How does an antibody grip a surface where greasy side chains sit beside charged ones? On this DUF4429 domain-containing protein, the site mixes loops bearing leucine and methionine with lysines, arginines and an aspartate. A binder has to cover the nonpolar parts without stranding polar groups away from water. All structures and binding effects described here, however reasonable they look, are computed rather than measured.

Target sequence: MAEVIAAQGRNGHVSFDGKTVTITREGFAARISHGRGEKSIPLRQIAAVQMKPVSLMTTGFIQFTVPGEISSKTQKGGRGLDAAADENAVLFLKKQEPEFIALGAAIKSALAEL

Starting antibody Fv: VH: QVQLQESGAELVRPGASVKLSCKASGYTITDAYMNWVKQRPGQGLEWIGNIILEEDSLNYNQKFKDKATLTVDKSSNTAYIQLSSPTSEDSAVYYCTRSYDLYFYWGQGTTLTVSA VL: DIQLTQSPALMSASPGEKVTMTCSASSSVSYMYWYQQKPRSSPKPWIYLDSNLTSGVPARFSGSGSGTSYSLTISSMEAEDAATYYCQQLSSSSSTFGGGTKLELK

A model of the two together, with the target as the first chain:
Amino acid sequence: MAEVIAAQGRNGHVSFDGKTVTITREGFAARISHGRGEKSIPLRQIAAVQMKPVSLMTTGFIQFTVPGEISSKTQKGGRGLDAAADENAVLFLKKQEPEFIALGAAIKSALAEL
Amino acid sequence: QVQLQESGAELVRPGASVKLSCKASGYTITDAYMNWVKQRPGQGLEWIGNIILEEDSLNYNQKFKDKATLTVDKSSNTAYIQLSSPTSEDSAVYYCTRSYDLYFYWGQGTTLTVSA
Amino acid sequence: DIQLTQSPALMSASPGEKVTMTCSASSSVSYMYWYQQKPRSSPKPWIYLDSNLTSGVPARFSGSGSGTSYSLTISSMEAEDAATYYCQQLSSSSSTFGGGTKLELK
Repeated sequence: MAEVIAAQGRNGHVSFDGKTVTITREGFAARISHGRGEKSIPLRQIAAVQMKPVSLMTTGFIQFTVPGEISSKTQKGGRGLDAAADENAVLFLKKQEPEFIALGAAIKSALAEL
Repeated sequence: QVQLQESGAELVRPGASVKLSCKASGYTITDAYMNWVKQRPGQGLEWIGNIILEEDSLNYNQKFKDKATLTVDKSSNTAYIQLSSPTSEDSAVYYCTRSYDLYFYWGQGTTLTVSA
Repeated sequence: DIQLTQSPALMSASPGEKVTMTCSASSSVSYMYWYQQKPRSSPKPWIYLDSNLTSGVPARFSGSGSGTSYSLTISSMEAEDAATYYCQQLSSSSSTFGGGTKLELK
């Protein structure tokens, strides 16, 4: 049985069990709720994984591209990513980044084996 | 809606410490990066430092480490920059900026003039 | 620290001309930001993450590049585009700005 790898971010929790990426939106402080609980994305539906590192002035994020879903990049006017509002993206801070690097690597490796 | 309101223009004598303020609205100041940027005519833009309270972190550009002190007052939702021992080289426009994931929000800038 | 060199420092363009300015980094950066600044105004975020236009930026602007070489292009110069443009990089340890390109209406 493949072990689950997970990472806790600023506005969500991401886990990967080898087949499915699960994003959970339960605010630990209960002050911000995107709140429907969870979204599951089967690995084979992921067309791309984008990772932006934490910088001195910005959060990092991980974002999953799923063909057929509307994202901030595909909205009319097409101007860019609003990662805080993207249902397929999770923001992370510097202290959280190592877990997301490991998670992202595992997902990208699994995608390469399809 | 995120807004940053900076304090008014200041005229100070050399050596007289000065403290500039940046009041945030539309978000809680502890929930994002608060940066300060200096602009002199002909010198362009220089990042001074930031506070990222979420990570309990205070960062300075090495150039400004002995010049600037950055603080935040949570109760008034206000960020401050204090400049020690000002000289004419400190005469500039000082901007506060809020950054987080992708978008940067800028205050209107505060002009500091250090007299002879 | 990563140094950003903007070229040219000063340029002129007539209405309708294509304008291209560059921002070169001393080492590779992941993403570049661009600002427009007019006299007596704060810098305005213009382009983020290399190529994404900030809300309200006219579609004649574009950003491109990767690694150490980035550019801002105006497909057809308008009088209102006369301004100084700055690039900015972010790393885990620093944020630096280029020296600016002043674009004048010819």

Numbering runs sequentially along each chain. Antibody residues are marked HC (heavy chain) or LC (light chain), and unmarked residues belong to the target. Each variant is compared with the parent sequence, the best design up to that point.

Q: What does LC p.Ser91Tyr do in CDR-L3?

A: It is predicted to stabilize the complex and joins the parent sequence. The serine made a backbone hydrogen bond with Leu56. The tyrosine lies against Ser55, while neighboring LC Leu90 takes over the Leu56 bond and also meets Ser55. The ring probably helps by covering more of this target loop at no cost to backbone pairing.

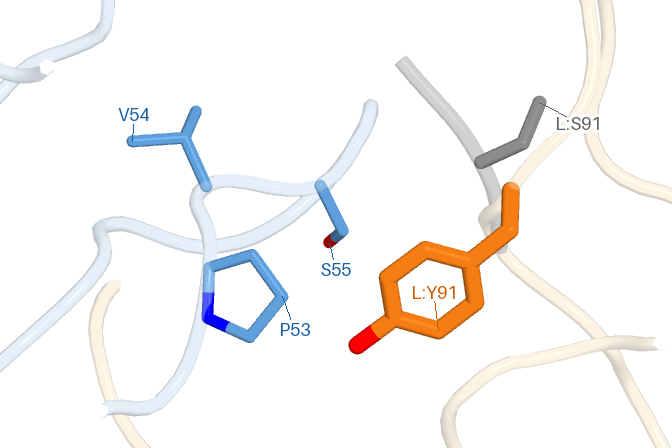
LC p.Ser91Tyr near Pro53, Val54 and Ser55, with the old side chain gray, the new one orange and target residues blue. Dashes in these pictures mark polar contacts in a single prediction; the text counts only contacts that most of the models share.

Q: How does HC p.Phe104Ser fare in CDR-H3?

A: Predicted binding is about the same, so the parent sequence stays. Phenylalanine rested on Met57 and Thr58, whereas serine makes no lasting target contact. New contacts from LC Ser30 and LC Tyr91 to Pro53 may compensate, or the ring may have offered little net benefit.

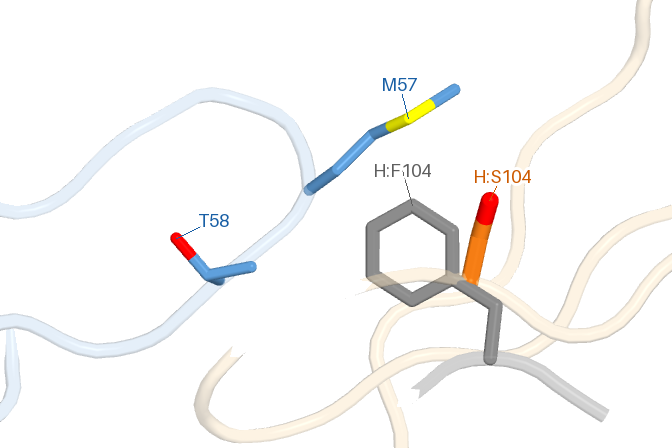
HC p.Phe104Ser with Met57 and Thr58.

Q: What follows from HC p.Leu102Ile, also in CDR-H3?

A: The calculation is indifferent, and leucine is retained. It touched Leu81, Asp82 and Ala83; its isomer keeps only Asp82. LC Tyr31 gains a hydrogen bond to Gln50, which may offset the loss.

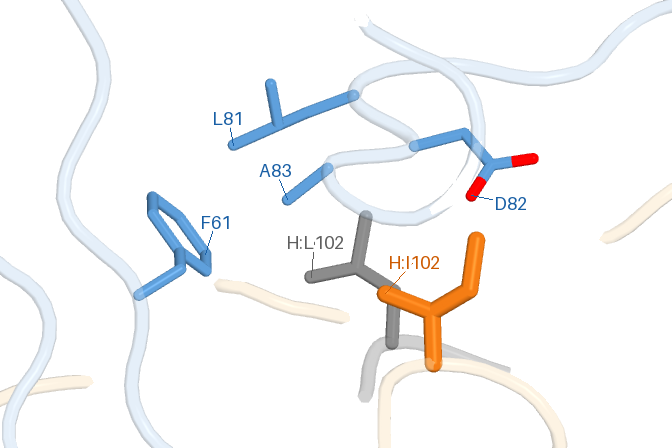
HC p.Leu102Ile with Phe61, Leu81, Asp82 and Ala83.

Q: What about HC p.Tyr100Thr in the same loop?

A: This variant is a poorer predicted binder and is dropped. Tyrosine hydrogen-bonded to Arg10, paired backbones with Thr59 and lay against Thr59 and Leu91. Threonine only grazes Met57, Thr58 and Thr59. It still has a hydroxyl, but seems too short to span this part of the site.

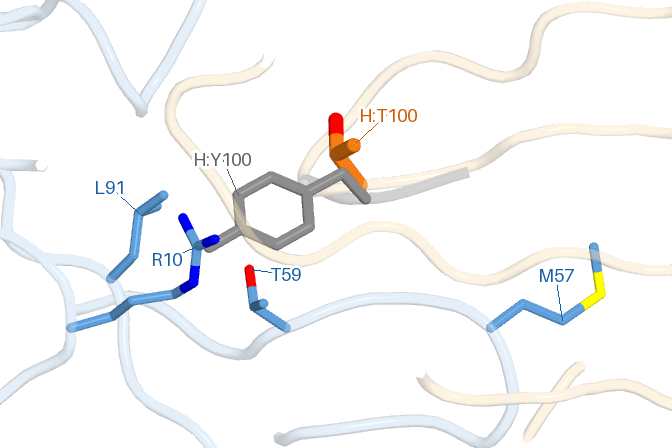
HC p.Tyr100Thr with Arg10, Met57, Thr59 and Leu91.

Q: What happens when HC p.Tyr33Ile, in CDR-H1, accompanies HC p.Tyr100Thr?

A: The pair is strongly disfavored by the calculation and is set aside. HC Tyr33 covered the stretch from Leu56 to Thr59, but the variant cannot be placed reliably on the target, so its contacts are unknown. The drop exceeds that for HC p.Tyr100Thr alone, suggesting that the ring at HC 33 matters too, at least in this combination.

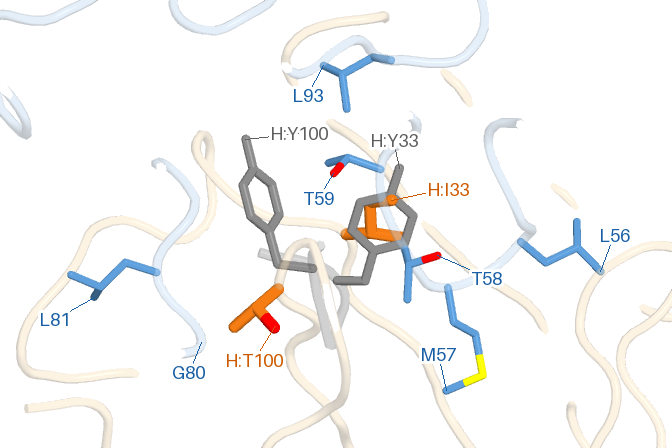
HC p.Tyr33Ile and HC p.Tyr100Thr with Leu56 to Thr59, Gly80, Leu81 and Leu93.

Q: How does HC p.Phe104Ile compare?

A: It outperforms the parent sequence in silico and is carried forward. Isoleucine keeps the ring's contacts with Met57 and Thr58. HC Tyr33 adds Val54 and Leu93, and HC Asp31 trades its salt bridge with Arg10 for a backbone hydrogen bond. Since serine here was neutral, isoleucine may combine less bulk than phenylalanine with the nonpolar contact that serine lacks.

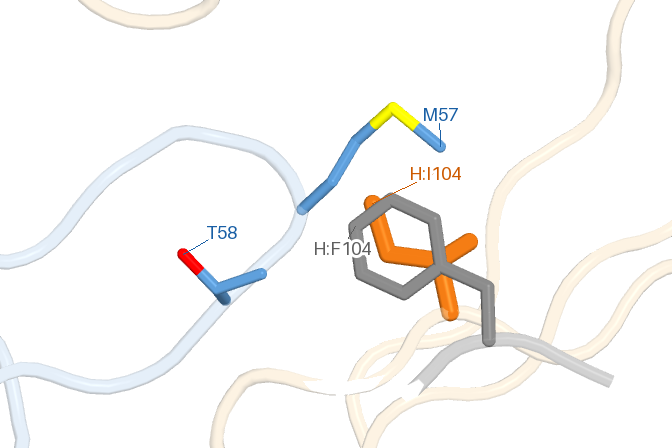
HC p.Phe104Ile with Met57 and Thr58.

Q: What is the effect of LC p.Asn52Asp in CDR-L2?

A: Predicted binding hardly moves, and the mutation is not kept. The asparagine has no persistent target contact in the parent sequence, and aspartate merely brushes Lys73. Opposite charges in such loose contact are probably screened by water.

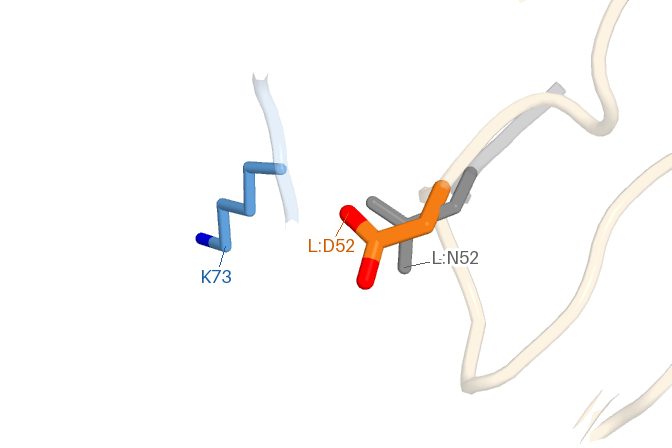
LC p.Asn52Asp with Lys73.

Q: Back in CDR-L3, what does LC p.Tyr91Arg do?

A: Predicted binding is weaker, so tyrosine stays. Its ring covered Pro53, Val54 and Ser55. Arginine gives up that coverage and makes a backbone hydrogen bond with Leu56, as the original serine did, while HC Asn35 loses its bond to Leu56. This uncharged stretch appears to suit a flat ring better than a flexible cation.

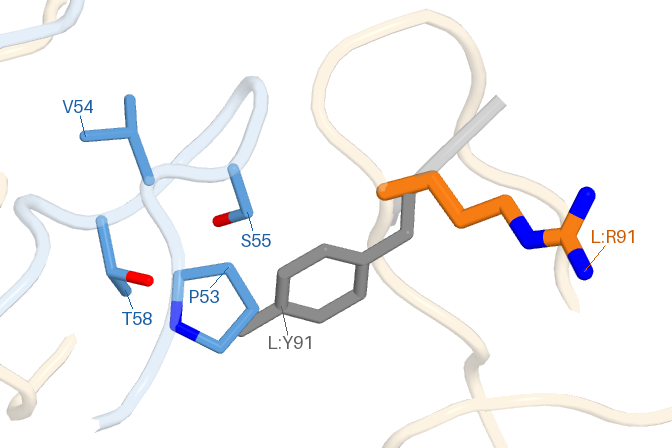
LC p.Tyr91Arg with Pro53, Val54, Ser55 and Thr58.

Q: How does the calculation treat HC p.Tyr100Phe?

A: It predicts a large destabilization of the complex, and the variant is discarded. Both residues touch Arg10 and hydrogen-bond to it through their own backbone, but phenylalanine leaves Ala84 and Leu91 for Ala29. HC Asp101 also loses its bond to the Ala84 backbone and its contact with Leu91. Ring and hydroxyl together may be needed to seat this loop, though the contacts do not explain why the penalty is so large.

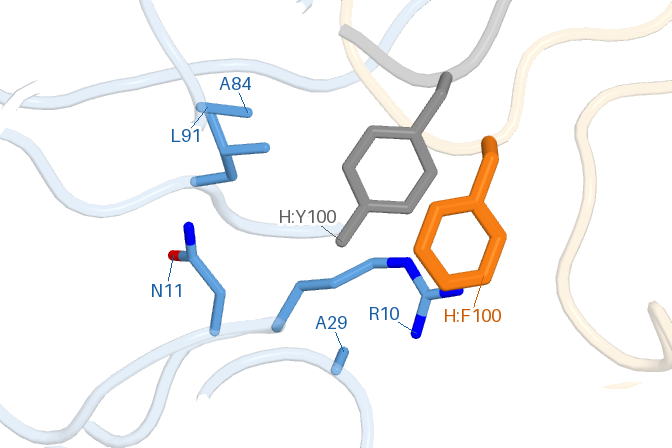
HC p.Tyr100Phe with Arg10, Asn11, Ala29, Ala84 and Leu91.

Q: What comes of pairing LC p.Ser55Thr, in CDR-L2, with LC p.Tyr91Trp?

A: The variant underperforms in silico, and neither mutation is kept. LC Ser55 touched Arg79 and paired with its backbone; threonine bonds to the Gly78 backbone instead. Tryptophan keeps Pro53 but exchanges Val54 and Ser55 for Lys52. HC Glu54 and HC Glu55 also lose hydrogen bonds to Lys95. The larger ring may shift the fit, but the two mutations' effects cannot be separated.

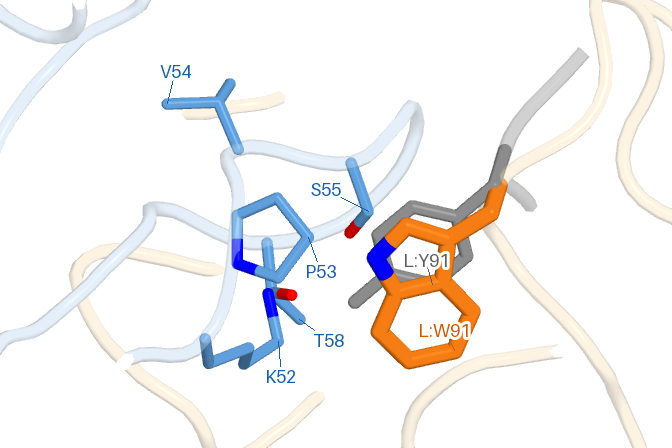
LC p.Tyr91Trp with Lys52 to Ser55 and Thr58.

Q: How does the framework mutation LC p.Tyr48Arg fare?

A: It is a much poorer predicted binder, so the parent sequence stands. Tyrosine lay against Gly80 and Leu81 and hydrogen-bonded to the Gly80 backbone. Arginine replaces all this with a salt bridge to Asp82, and heavy-chain bonds to Leu56 and Lys95 disappear. The charge pair apparently cannot repay the lost fit.

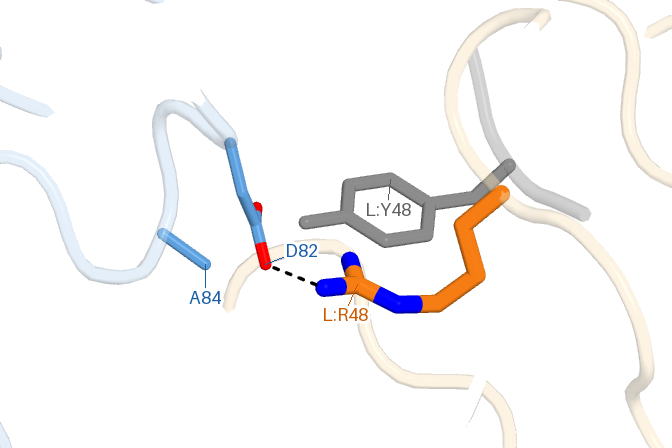
LC p.Tyr48Arg with Asp82 and Ala84, with the old binder overlaid on the new pose.

Q: What does HC p.Leu102Ile do now that HC Ile104 is present?

A: The calculation again sees no real difference, and leucine remains. Both isomers contact Phe61 and Leu81. Isoleucine adds Lys52, while HC Tyr105 loses a hydrogen bond to Arg79. This nonpolar patch seems to accept either branching pattern.

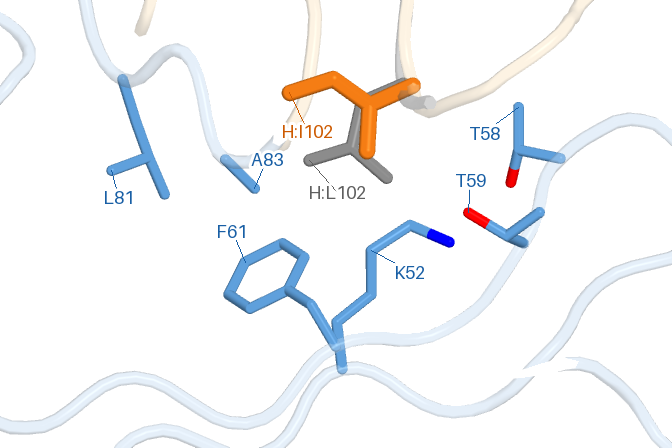
HC p.Leu102Ile with Lys52, Thr58, Thr59, Phe61, Leu81 and Ala83.

Q: What about LC p.Gln88Trp, at the base of CDR-L3?

A: Predicted binding is far weaker, and glutamine is retained. It only skimmed Met57, whereas tryptophan presses against it. However, HC Asn35 loses its bond to the Leu56 backbone, HC Glu54 loses its bond to Lys95, and LC Ser55 leaves Arg79. The bulky indole may crowd the space around Met57 and displace the target.

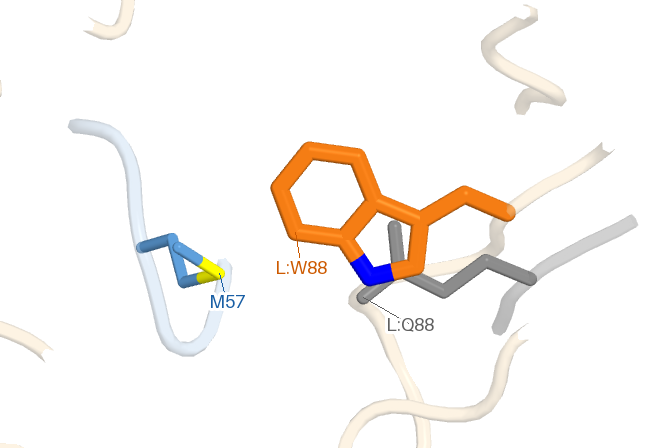
LC p.Gln88Trp with Met57.

Q: How does LC p.Leu49Val compare in CDR-L2?

A: The two are about level in silico, so the parent sequence is unchanged. Valine keeps leucine's contact with Lys52 and adds Phe61, and LC Ser30 engages Lys52 and Pro53. Hydrogen bonds to Leu56, Ala84 and Arg79 are lost elsewhere, so gains and losses may cancel.

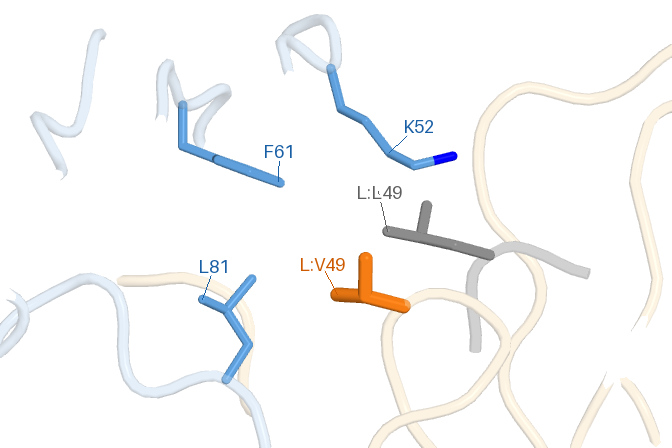
LC p.Leu49Val with Lys52, Phe61 and Leu81.

Q: What results from LC p.Leu49Phe together with LC p.Ser95Leu, in CDR-L3?

A: The pair is favored by the calculation and enters the parent sequence. Phenylalanine keeps Lys52 and adds Phe61. At LC 95, serine scarcely reached Leu56, while leucine nestles against Leu56 and Met57, a natural nonpolar match. Neither mutation is tested alone, so neither can take the credit. Valine also reached Phe61 without a gain, so that contact by itself seems insufficient.

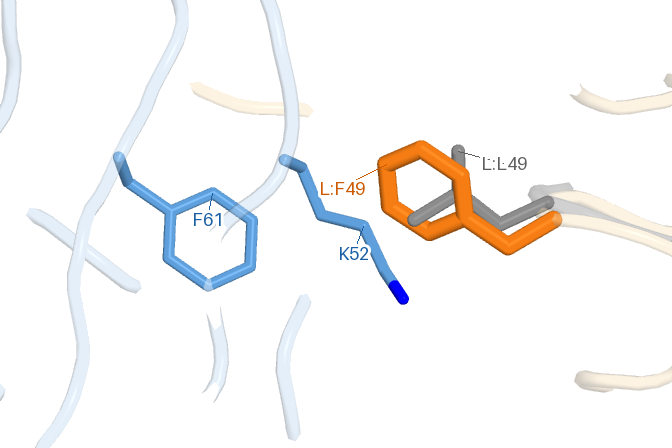
LC p.Leu49Phe with Lys52 and Phe61.

This variant is the best overall, carrying HC p.Phe104Ile, LC p.Leu49Phe, LC p.Ser91Tyr and LC p.Ser95Leu. It is a far better predicted binder than the starting antibody, and its interface is modelled with confidence.

Final sequence: VH: QVQLQESGAELVRPGASVKLSCKASGYTITDAYMNWVKQRPGQGLEWIGNIILEEDSLNYNQKFKDKATLTVDKSSNTAYIQLSSPTSEDSAVYYCTRSYDLYIYWGQGTTLTVSA VL: DIQLTQSPALMSASPGEKVTMTCSASSSVSYMYWYQQKPRSSPKPWIYFDSNLTSGVPARFSGSGSGTSYSLTISSMEAEDAATYYCQQLYSSSLTFGGGTKLELK

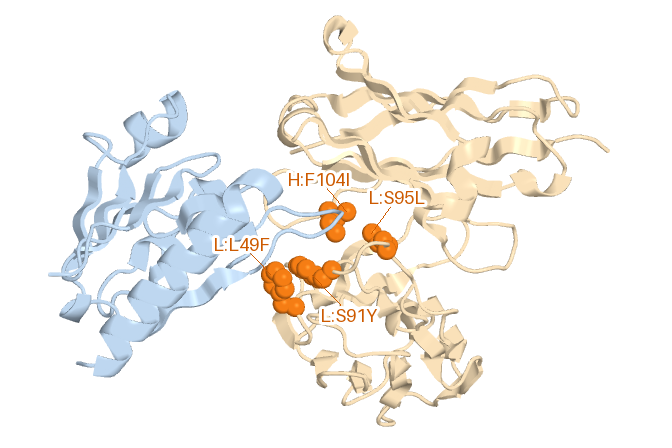
The final complex, with the target pale blue, the binder pale orange and side chains that differ from the start shown as orange spheres.

The predictions favor a binder that closely surrounds the target loop from Pro53 to Thr59. HC Tyr33 and LC Tyr91 lay rings along it, and aliphatic HC Ile104, LC Leu90 and LC Leu95 gather around Met57. HC Asn35, HC Asn50 and the LC Leu90 backbone hydrogen-bond to the Leu56 backbone.

Beyond that loop, the calculation prefers tyrosine at HC 100, between Arg10 and Leu91, and at LC 48, beside Leu81. Phe61 is met by nonpolar residues at HC 102, where leucine and isoleucine both serve, and at LC 49. HC Glu54 and HC Glu55, never varied, meet the basic edge formed by Arg10, Lys94 and Lys95.

The predictions argue against threonine or phenylalanine at HC 100, arginine at LC 48 or LC 91, and tryptophan at LC 88. They favor nonpolar side chains sized to fit, with the surrounding backbone hydrogen bonds largely preserved, over added bulk or an extra charge pair.